Our starting design was a helical minibinder of 63 residues, set against the bacterial chemotaxis protein CheW. Every structure and binding outcome here came from a prediction, and none was measured.

The target: MTDSRLISFHVGDCDFAVPLSEIREIVAAVSVTPVPDGRLPLEGLMVYRGGQALPVFSLLGALGRDSESGGSLIVVSELGPAFVGFRVEGIGGVVDGVQGDRLDEYHGELKGRAGAIEGTFESGDRSMIVLSLSAVFQEVVR

The starting binder: MKSLEELIREIIREARKYSDLEDRAKALRRIFERNFGYFKDQGLKDRGALFPALAIIVMAVLN

Predicted structure:
């Protein structure tokens, strides 16, 4: 049985859908310390869960677009030995029944590498961009 | 007492001195070990999470 539940996020004018299995939790963006010599997509470092260092990245910046620092939420993912945060503006909801091999090809302006954007699907009157956060992370550290 | 920004700046400055990845890792480990007390004072008290996060930051800044 394949259970590929997604959760959607609003960032700028984009709607993203990310596998629920890639998300540890979603927290408020609190006291994100800018990194000297840092540039987008790296936004800074945050204290997470009362003592854990959390690097924070702009999700849109990682996909090649400048993003505003106005988002108030951080999507936390466990990536290898570290936790990593991605700043988002809002949560859309849980999306069921989406299969990776049934996605439309992405033709938009974001410059994701081959593995980061898996495709798109329509949900109501919205087009959802399906992402892998682990693949997005690989793009920001390369 | 050093601020978190100052600590990160020192780590980046030292890592930038080396181009070889193994040398950068050694330098980063040395600075991490010497400064963990200061990071802890800034609320970053989980030692196991700190070094990987600093490594990620260094990679993101220098690459």
């Amino acid at each position: 049985m394949t259970d590929s539940r997604l959760i959607s996020f609003h960032v700028g004018d984009c709607d993203f859908a990310v596998p629920l299995s890639e998300i540890r939790e979603i927290v408020a963006a609190v006291s994100v310390t800018p990194v000297p010599d840092g540039r987008l997509p790296l936004e800074g470092l945050m204290v997470y869960r009362g003592g854990q260092a959390l690097p924070v990245f702009s999700l849109l910046g990682a996909l090649g677009r400048d993003s505003e620092s106005g988002g108030s939420l951080i999507v936390v993912s466990e990536l290898g030995p570290a936790f990593v945060g991605f700043r988002v503006e809002g949560i859309g909801g849980v999306v069921d029944g989406v299969q990776g091999d049934r996605l439309d090809e992405y033709h938009g302006e974001l410059k994701g590498r081959a593995g980061a954007i898996e495709g798109t699907f329509e949900s109501g009157d919205r087009s959802m961009i399906v992402l892998s956060l682990s693949a997005v992370f690989q793009e920001v550290v390369r | 007492m050093k601020s978190l920004e100052e600590l990160i700046r020192e780590i980046i400055r030292e890592a930038r001195k080396y181009s070889d990845l193994e040398d950068r890792a050694k330098a980063l480990r040395r600075i991490f070990e010497r400064n963990f007390g200061y990071f802890k004072d800034q609320g970053l008290k989980d030692r196991g999470a700190l070094f990987p996060a600093l490594a990620i930051i260094v990679m993101a800044v220098l690459n």

The binder's first helix lay along target Thr33 to Asp37. A binder loop, Leu44 to Asp46, formed backbone hydrogen bonds with target Gly51, and the third helix covered a hydrophobic surface including target Leu45, Pro55, Phe57 and Phe137. Each mutant was built on the best design so far, which we'll call the baseline.

## Leu4Ala

We began in the first helix with Leu4Ala, where leucine rested against target Thr33 and Leu45. The complex was predicted to hold far less tightly than the baseline. No reliable binding mode emerged, perhaps because alanine was too short to cover that patch.

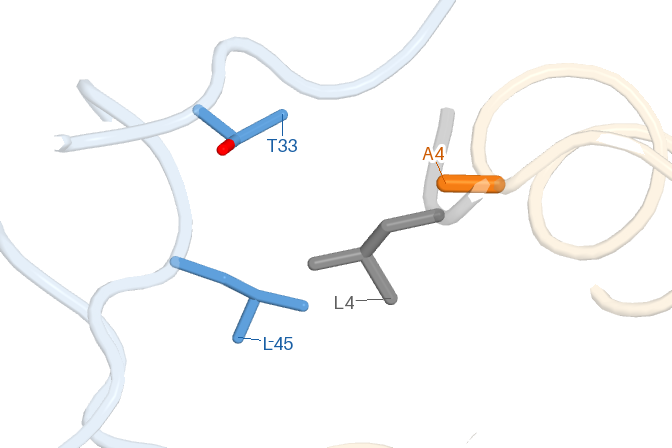
Leu4Ala beside target Thr33 and Leu45, with the old side chain gray, the new one orange and target residues blue. These views use one predicted model apiece and draw its polar contacts as dashes; the description keeps to bonds found in a majority of the models.

## Leu4Met/Ile12Leu/Lys45Leu

Leu4Met/Ile12Leu/Lys45Leu changed that leucine again, along with an isoleucine grazing target Val35 to Asp37 and a lysine whose backbone bonded to target Gly51. According to the prediction, this mutant bound far worse. Its placement was uncertain, and no single mutation could be blamed.

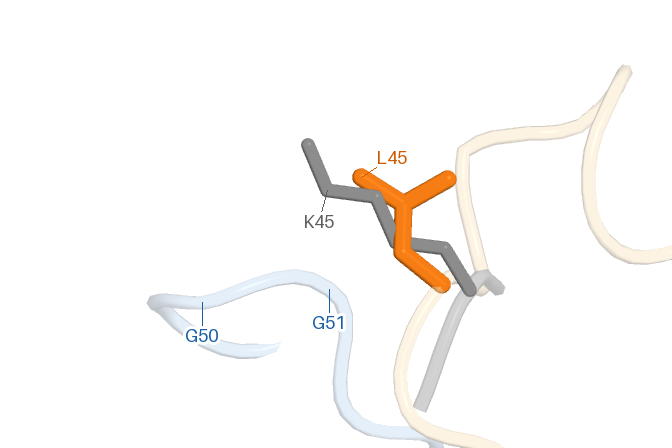
Lys45Leu beside target Gly50 and Gly51.

## Leu44Ala

Leu44Ala shortened the loop residue lying against target Val47 and Ala53. Predicted affinity fell sharply. The binder found no convincing position, suggesting that the loop needed a large hydrophobic anchor.

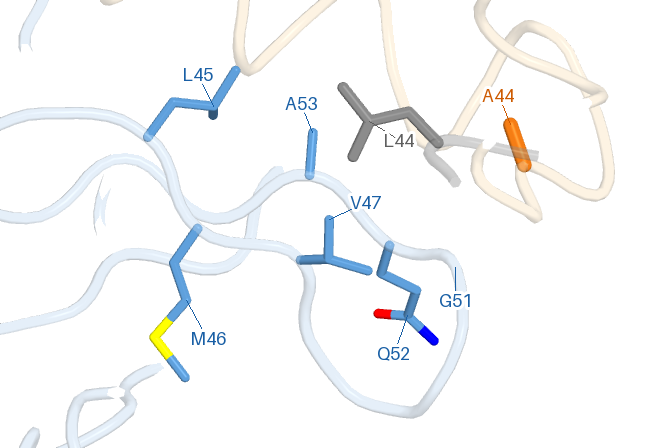
Leu44Ala, overlaid on the baseline pose, near target Val47 and Ala53.

## Pro52Val/Ile56Ala/Ile57Glu

Next came Pro52Val/Ile56Ala/Ile57Glu in the third helix. Binder Pro52 had touched target Pro81 and Ala82; Ile56, target Pro55, Phe57 and Phe137; and Ile57, target Val35 and Leu45. The change badly hurt modelled binding and left no dependable pose. Shrinking one isoleucine and putting a charge against hydrophobic residues were plausible causes, though neither was isolated.

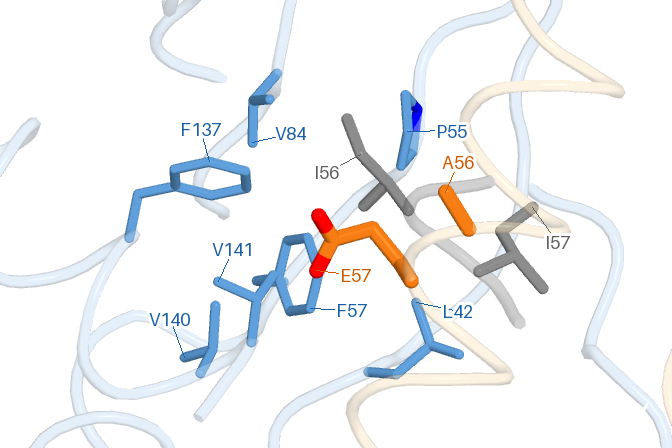
Ile56Ala/Ile57Glu, overlaid on the baseline pose, near target Leu42, Pro55, Phe57 and Phe137.

## Pro52Glu

Pro52Glu replaced only the proline beside target Pro81 and Ala82. With it installed, the binder was predicted to be superior, and it became the baseline. Glutamate kept those contacts, while binder Leu50 reached target Ala53 and binder Ile57 reached target Leu42. Proline constrains the backbone, so removing it may have let the helix settle better.

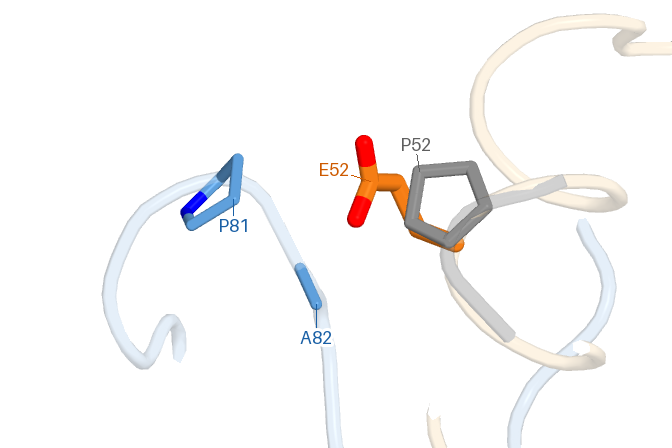
Pro52Glu beside target Pro81 and Ala82.

## Asp41Ser

Asp41Ser altered a second-helix residue with no lasting hold on the target. The modelled complex held less tightly than the baseline. Serine made no stable contact either, and binder Ile8 lost target Leu45, a distant effect that the contacts did not explain.

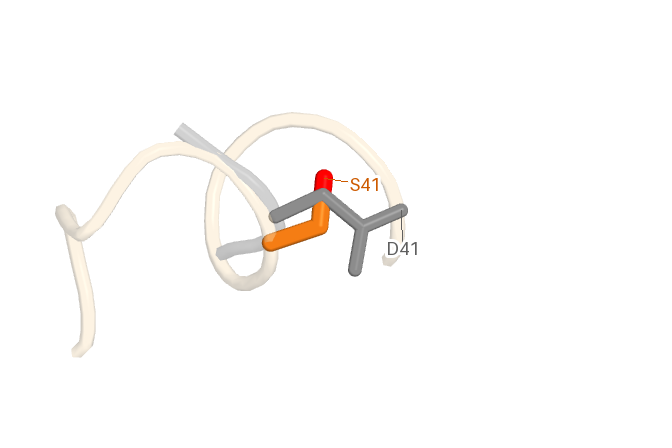
Asp41Ser, with no target residue near enough to draw.

## Lys45Ala

Lys45Ala trimmed the loop lysine whose backbone bonded to target Gly51. The prediction had this mutant binding far worse. The backbone bond survived, although binder Leu50 slipped off target Ala53. Lysine may have helped shape the loop, but the contacts hardly accounted for so large a loss.

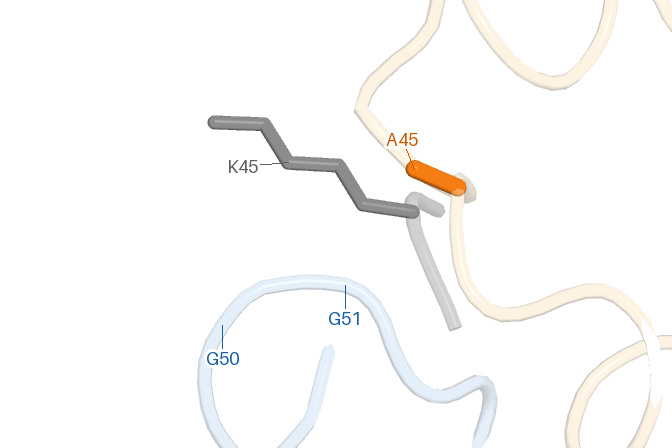
Lys45Ala beside target Gly50 and Gly51.

## Ala49Thr

Ala49Thr enlarged a third-helix residue touching target Gln52. Predicted affinity increased, and the mutation was carried forward. Threonine kept that contact, reached target Phe83 and hydrogen-bonded to the backbone of target Ala53, while binder Lys45 settled against target Gly51. Having both a methyl and a hydroxyl probably suited a site offering an aromatic ring beside available backbone.

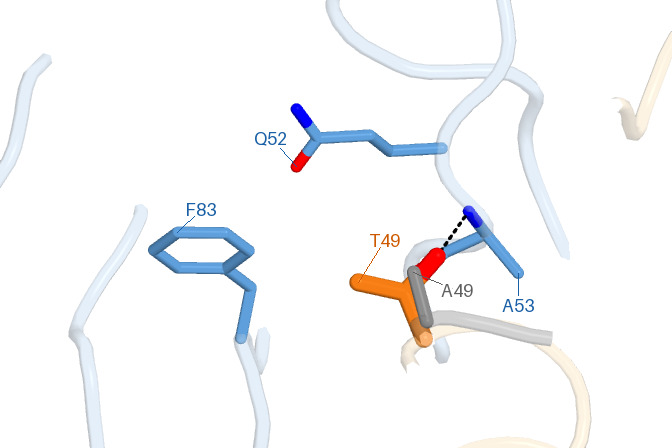
Ala49Thr among target Gln52, Ala53 and Phe83.

## Ile8Leu/Ser19Asp/Ile31Val

In Ile8Leu/Ser19Asp/Ile31Val, only binder Ile8 had been at the interface, against target Val35, Pro36 and Leu45. The change helped predicted binding, so all three mutations joined the baseline. Leucine kept target Val35 and Leu45 but released Pro36, and the other two positions still made no lasting contact. Nothing here explained the gain or singled out its source.

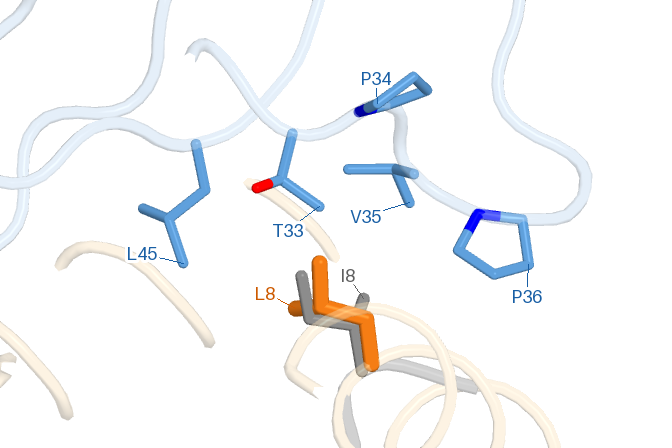
Ile8Leu near target Val35, Pro36 and Leu45.

## Arg9Ile/Ile12Thr/Gly43Arg

Before Arg9Ile/Ile12Thr/Gly43Arg, the arginine leaned on target Pro36, the isoleucine brushed target Val35 to Asp37, and the loop glycine skimmed target Val47 and Gly51. With these mutations, the binder was predicted to be far inferior. It could not be placed reliably; weaker helix packing or a less flexible loop might have been responsible.

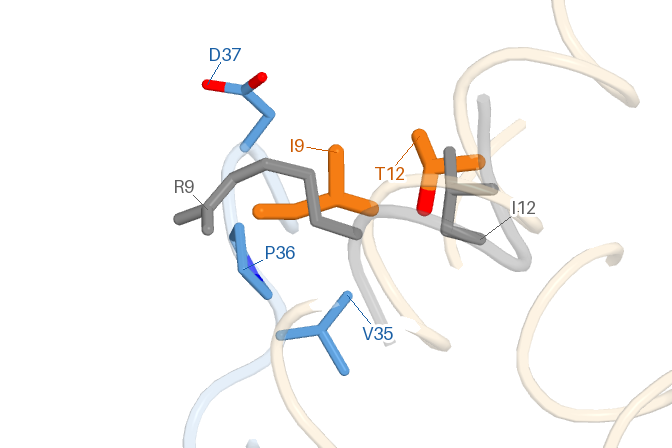
Arg9Ile/Ile12Thr near target Val35, Pro36 and Asp37.

## Glu52Asn

Glu52Asn removed the charge from the residue touching target Pro81. The computed complex held about as tightly as the baseline, so glutamate stayed. Asparagine hydrogen-bonded to the backbone of target Pro81. This fitted the idea that the earlier gain here owed more to losing proline than to adding charge.

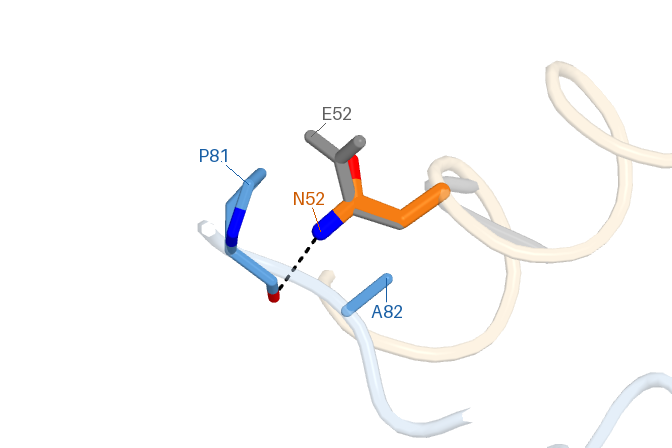
Glu52Asn beside target Pro81 and Ala82.

## Leu8Met/Gly43Asp/Asp46Gln

Leu8Met/Gly43Asp/Asp46Gln replaced the leucine on target Val35 and Leu45, the glycine near target Val47 and Gly51, and the aspartate holding target Gly51 and Gln52. By prediction, it bound far worse. Methionine met target Thr33, Val35 and Pro36 but missed Leu45, and binder Gln46 lost the backbone bond to target Gly51. Either loss could have mattered.

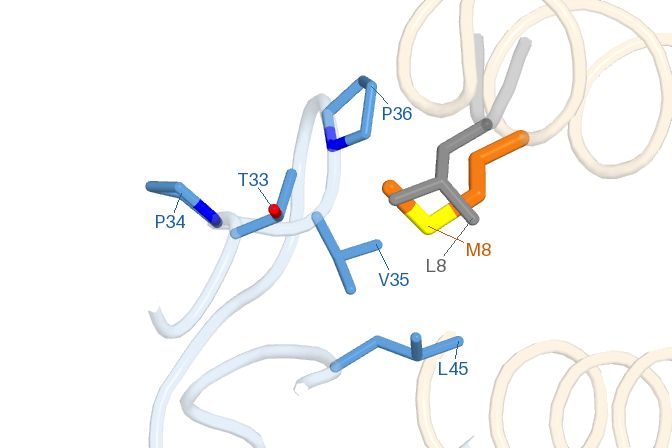
Leu8Met near target Thr33, Val35, Pro36 and Leu45.

## Leu44Phe/Val61Phe

Leu44Phe/Val61Phe put rings where leucine had touched target Val47 and Ala53, and valine target Asp37. Expected affinity rose, and both mutations entered the baseline.

Binder Phe44 added target Leu45 and Met46, while Phe61 spread over target Val35, Asp37, Gly38 and Leu42. Binder Ile57 gained target Pro55, and binder Asn63 bonded to the backbone of target Glu139 and Val140. In exchange, binder Leu4 left target Leu45, binder Ala60 left target Leu42, and binder Arg16 lost its salt bridge to target Asp37. Broader hydrophobic coverage probably outweighed those losses, though neither ring was tested alone.

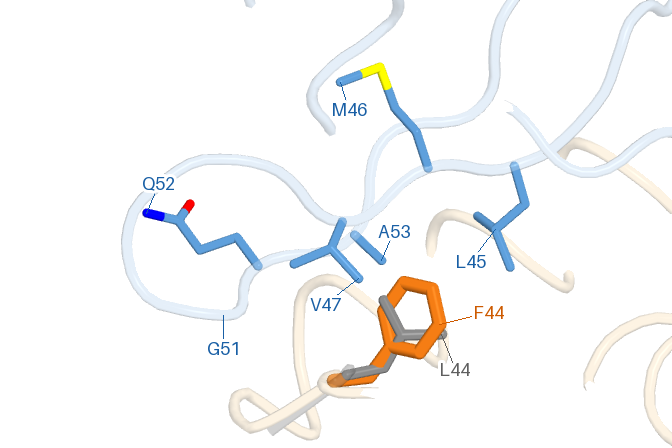
Leu44Phe near target Leu45, Met46, Val47 and Ala53.

## Ala60Arg

Ala60Arg put a long, charged side chain where alanine had met target Phe57. The change hurt predicted binding. Arginine hydrogen-bonded with target Arg39 and Val141, and the salt bridge to target Asp37 returned. However, binder Leu8, Ala53 and Ile56 lost target Leu45, Ala53 and Pro55, respectively. The extra bulk seemed to shift the binder off its hydrophobic seat.

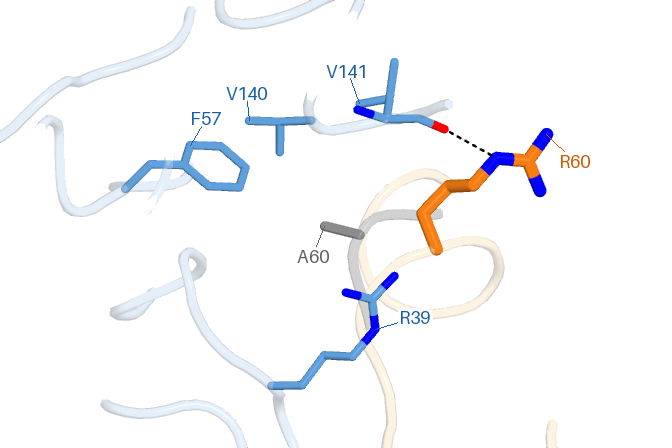
Ala60Arg among target Arg39, Phe57, Val140 and Val141.

## Met59Asp/Ala60Tyr

Met59Asp/Ala60Tyr changed that same alanine and a methionine resting on target Val141. With both installed, the binder came out far inferior in the prediction. Aspartate lost its hold on the target. Tyrosine engaged target Arg39 to Leu42 and Val140, but binder Leu8 left target Leu45, and binder Ile56 and Ile57 left target Pro55. Crowding may again have contributed, as may losing the methionine.

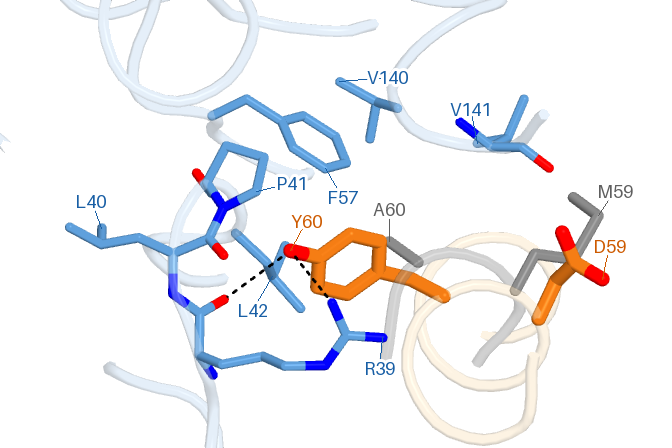
Met59Asp/Ala60Tyr near target Arg39, Leu42, Phe57 and Val141.

## Glu5Ser/Leu8Gln/Leu50Tyr

Glu5Ser/Leu8Gln/Leu50Tyr altered the glutamate on target Pro36, the leucine on target Val35 and Leu45, and the leucine on target Ala53. The complex was computed to hold far less tightly, with no trustworthy arrangement. Polar glutamine on a hydrophobic patch was one suspect, but its effect could not be separated from the others.

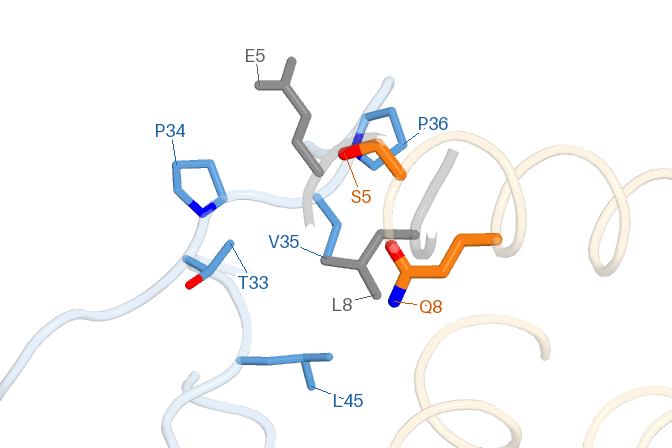
Glu5Ser/Leu8Gln near target Val35, Pro36 and Leu45.

## Ala53Gly

Ala53Gly removed the binder methyl lying against the target's own Ala53 and Pro55. According to the prediction, it bound much like the baseline, which was retained. Glycine only grazed target Pro55, so the methyl apparently contributed little.

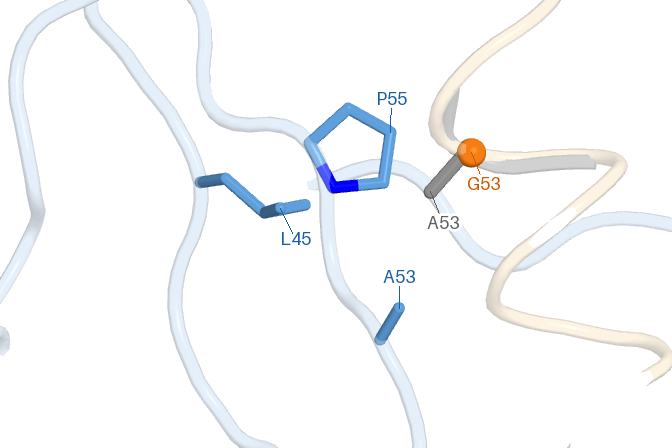
Binder Ala53Gly near target Leu45, Ala53 and Pro55.

## The final design and its interface

The best design carried Ile8Leu/Ser19Asp/Ile31Val/Leu44Phe/Ala49Thr/Pro52Glu/Val61Phe. It was predicted to bind far better than the start, through a confidently modelled interface.

Its sequence: MKSLEELLREIIREARKYDDLEDRAKALRRVFERNFGYFKDQGFKDRGTLFEALAIIVMAFLN

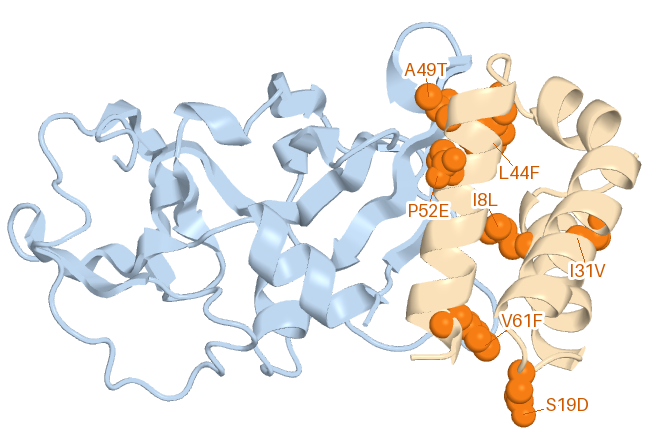
The final complex, with the target pale blue, the binder pale orange and the mutated side chains as orange spheres.

So what did CheW want? The predictions favored broad hydrophobic coverage: leucines at binder positions 4 and 8 along target Thr33, Val35 and Leu45, isoleucines at 56 and 57 around target Pro55, and phenylalanines, tested as a pair, at 44 and 61. They also favored a loop with its backbone bonded to target Gly51, lysine at binder position 45, threonine at 49, and glutamate or asparagine in place of proline at 52.

They argued against cutting binder positions 4, 44 or 45 down to alanine, swapping Asp41 for serine and, less certainly, making 8, 57 or 59 polar. Binder position 60, facing target Phe57, fared best when small: in these models, its new hydrogen bonds did not make up for lost hydrophobic packing.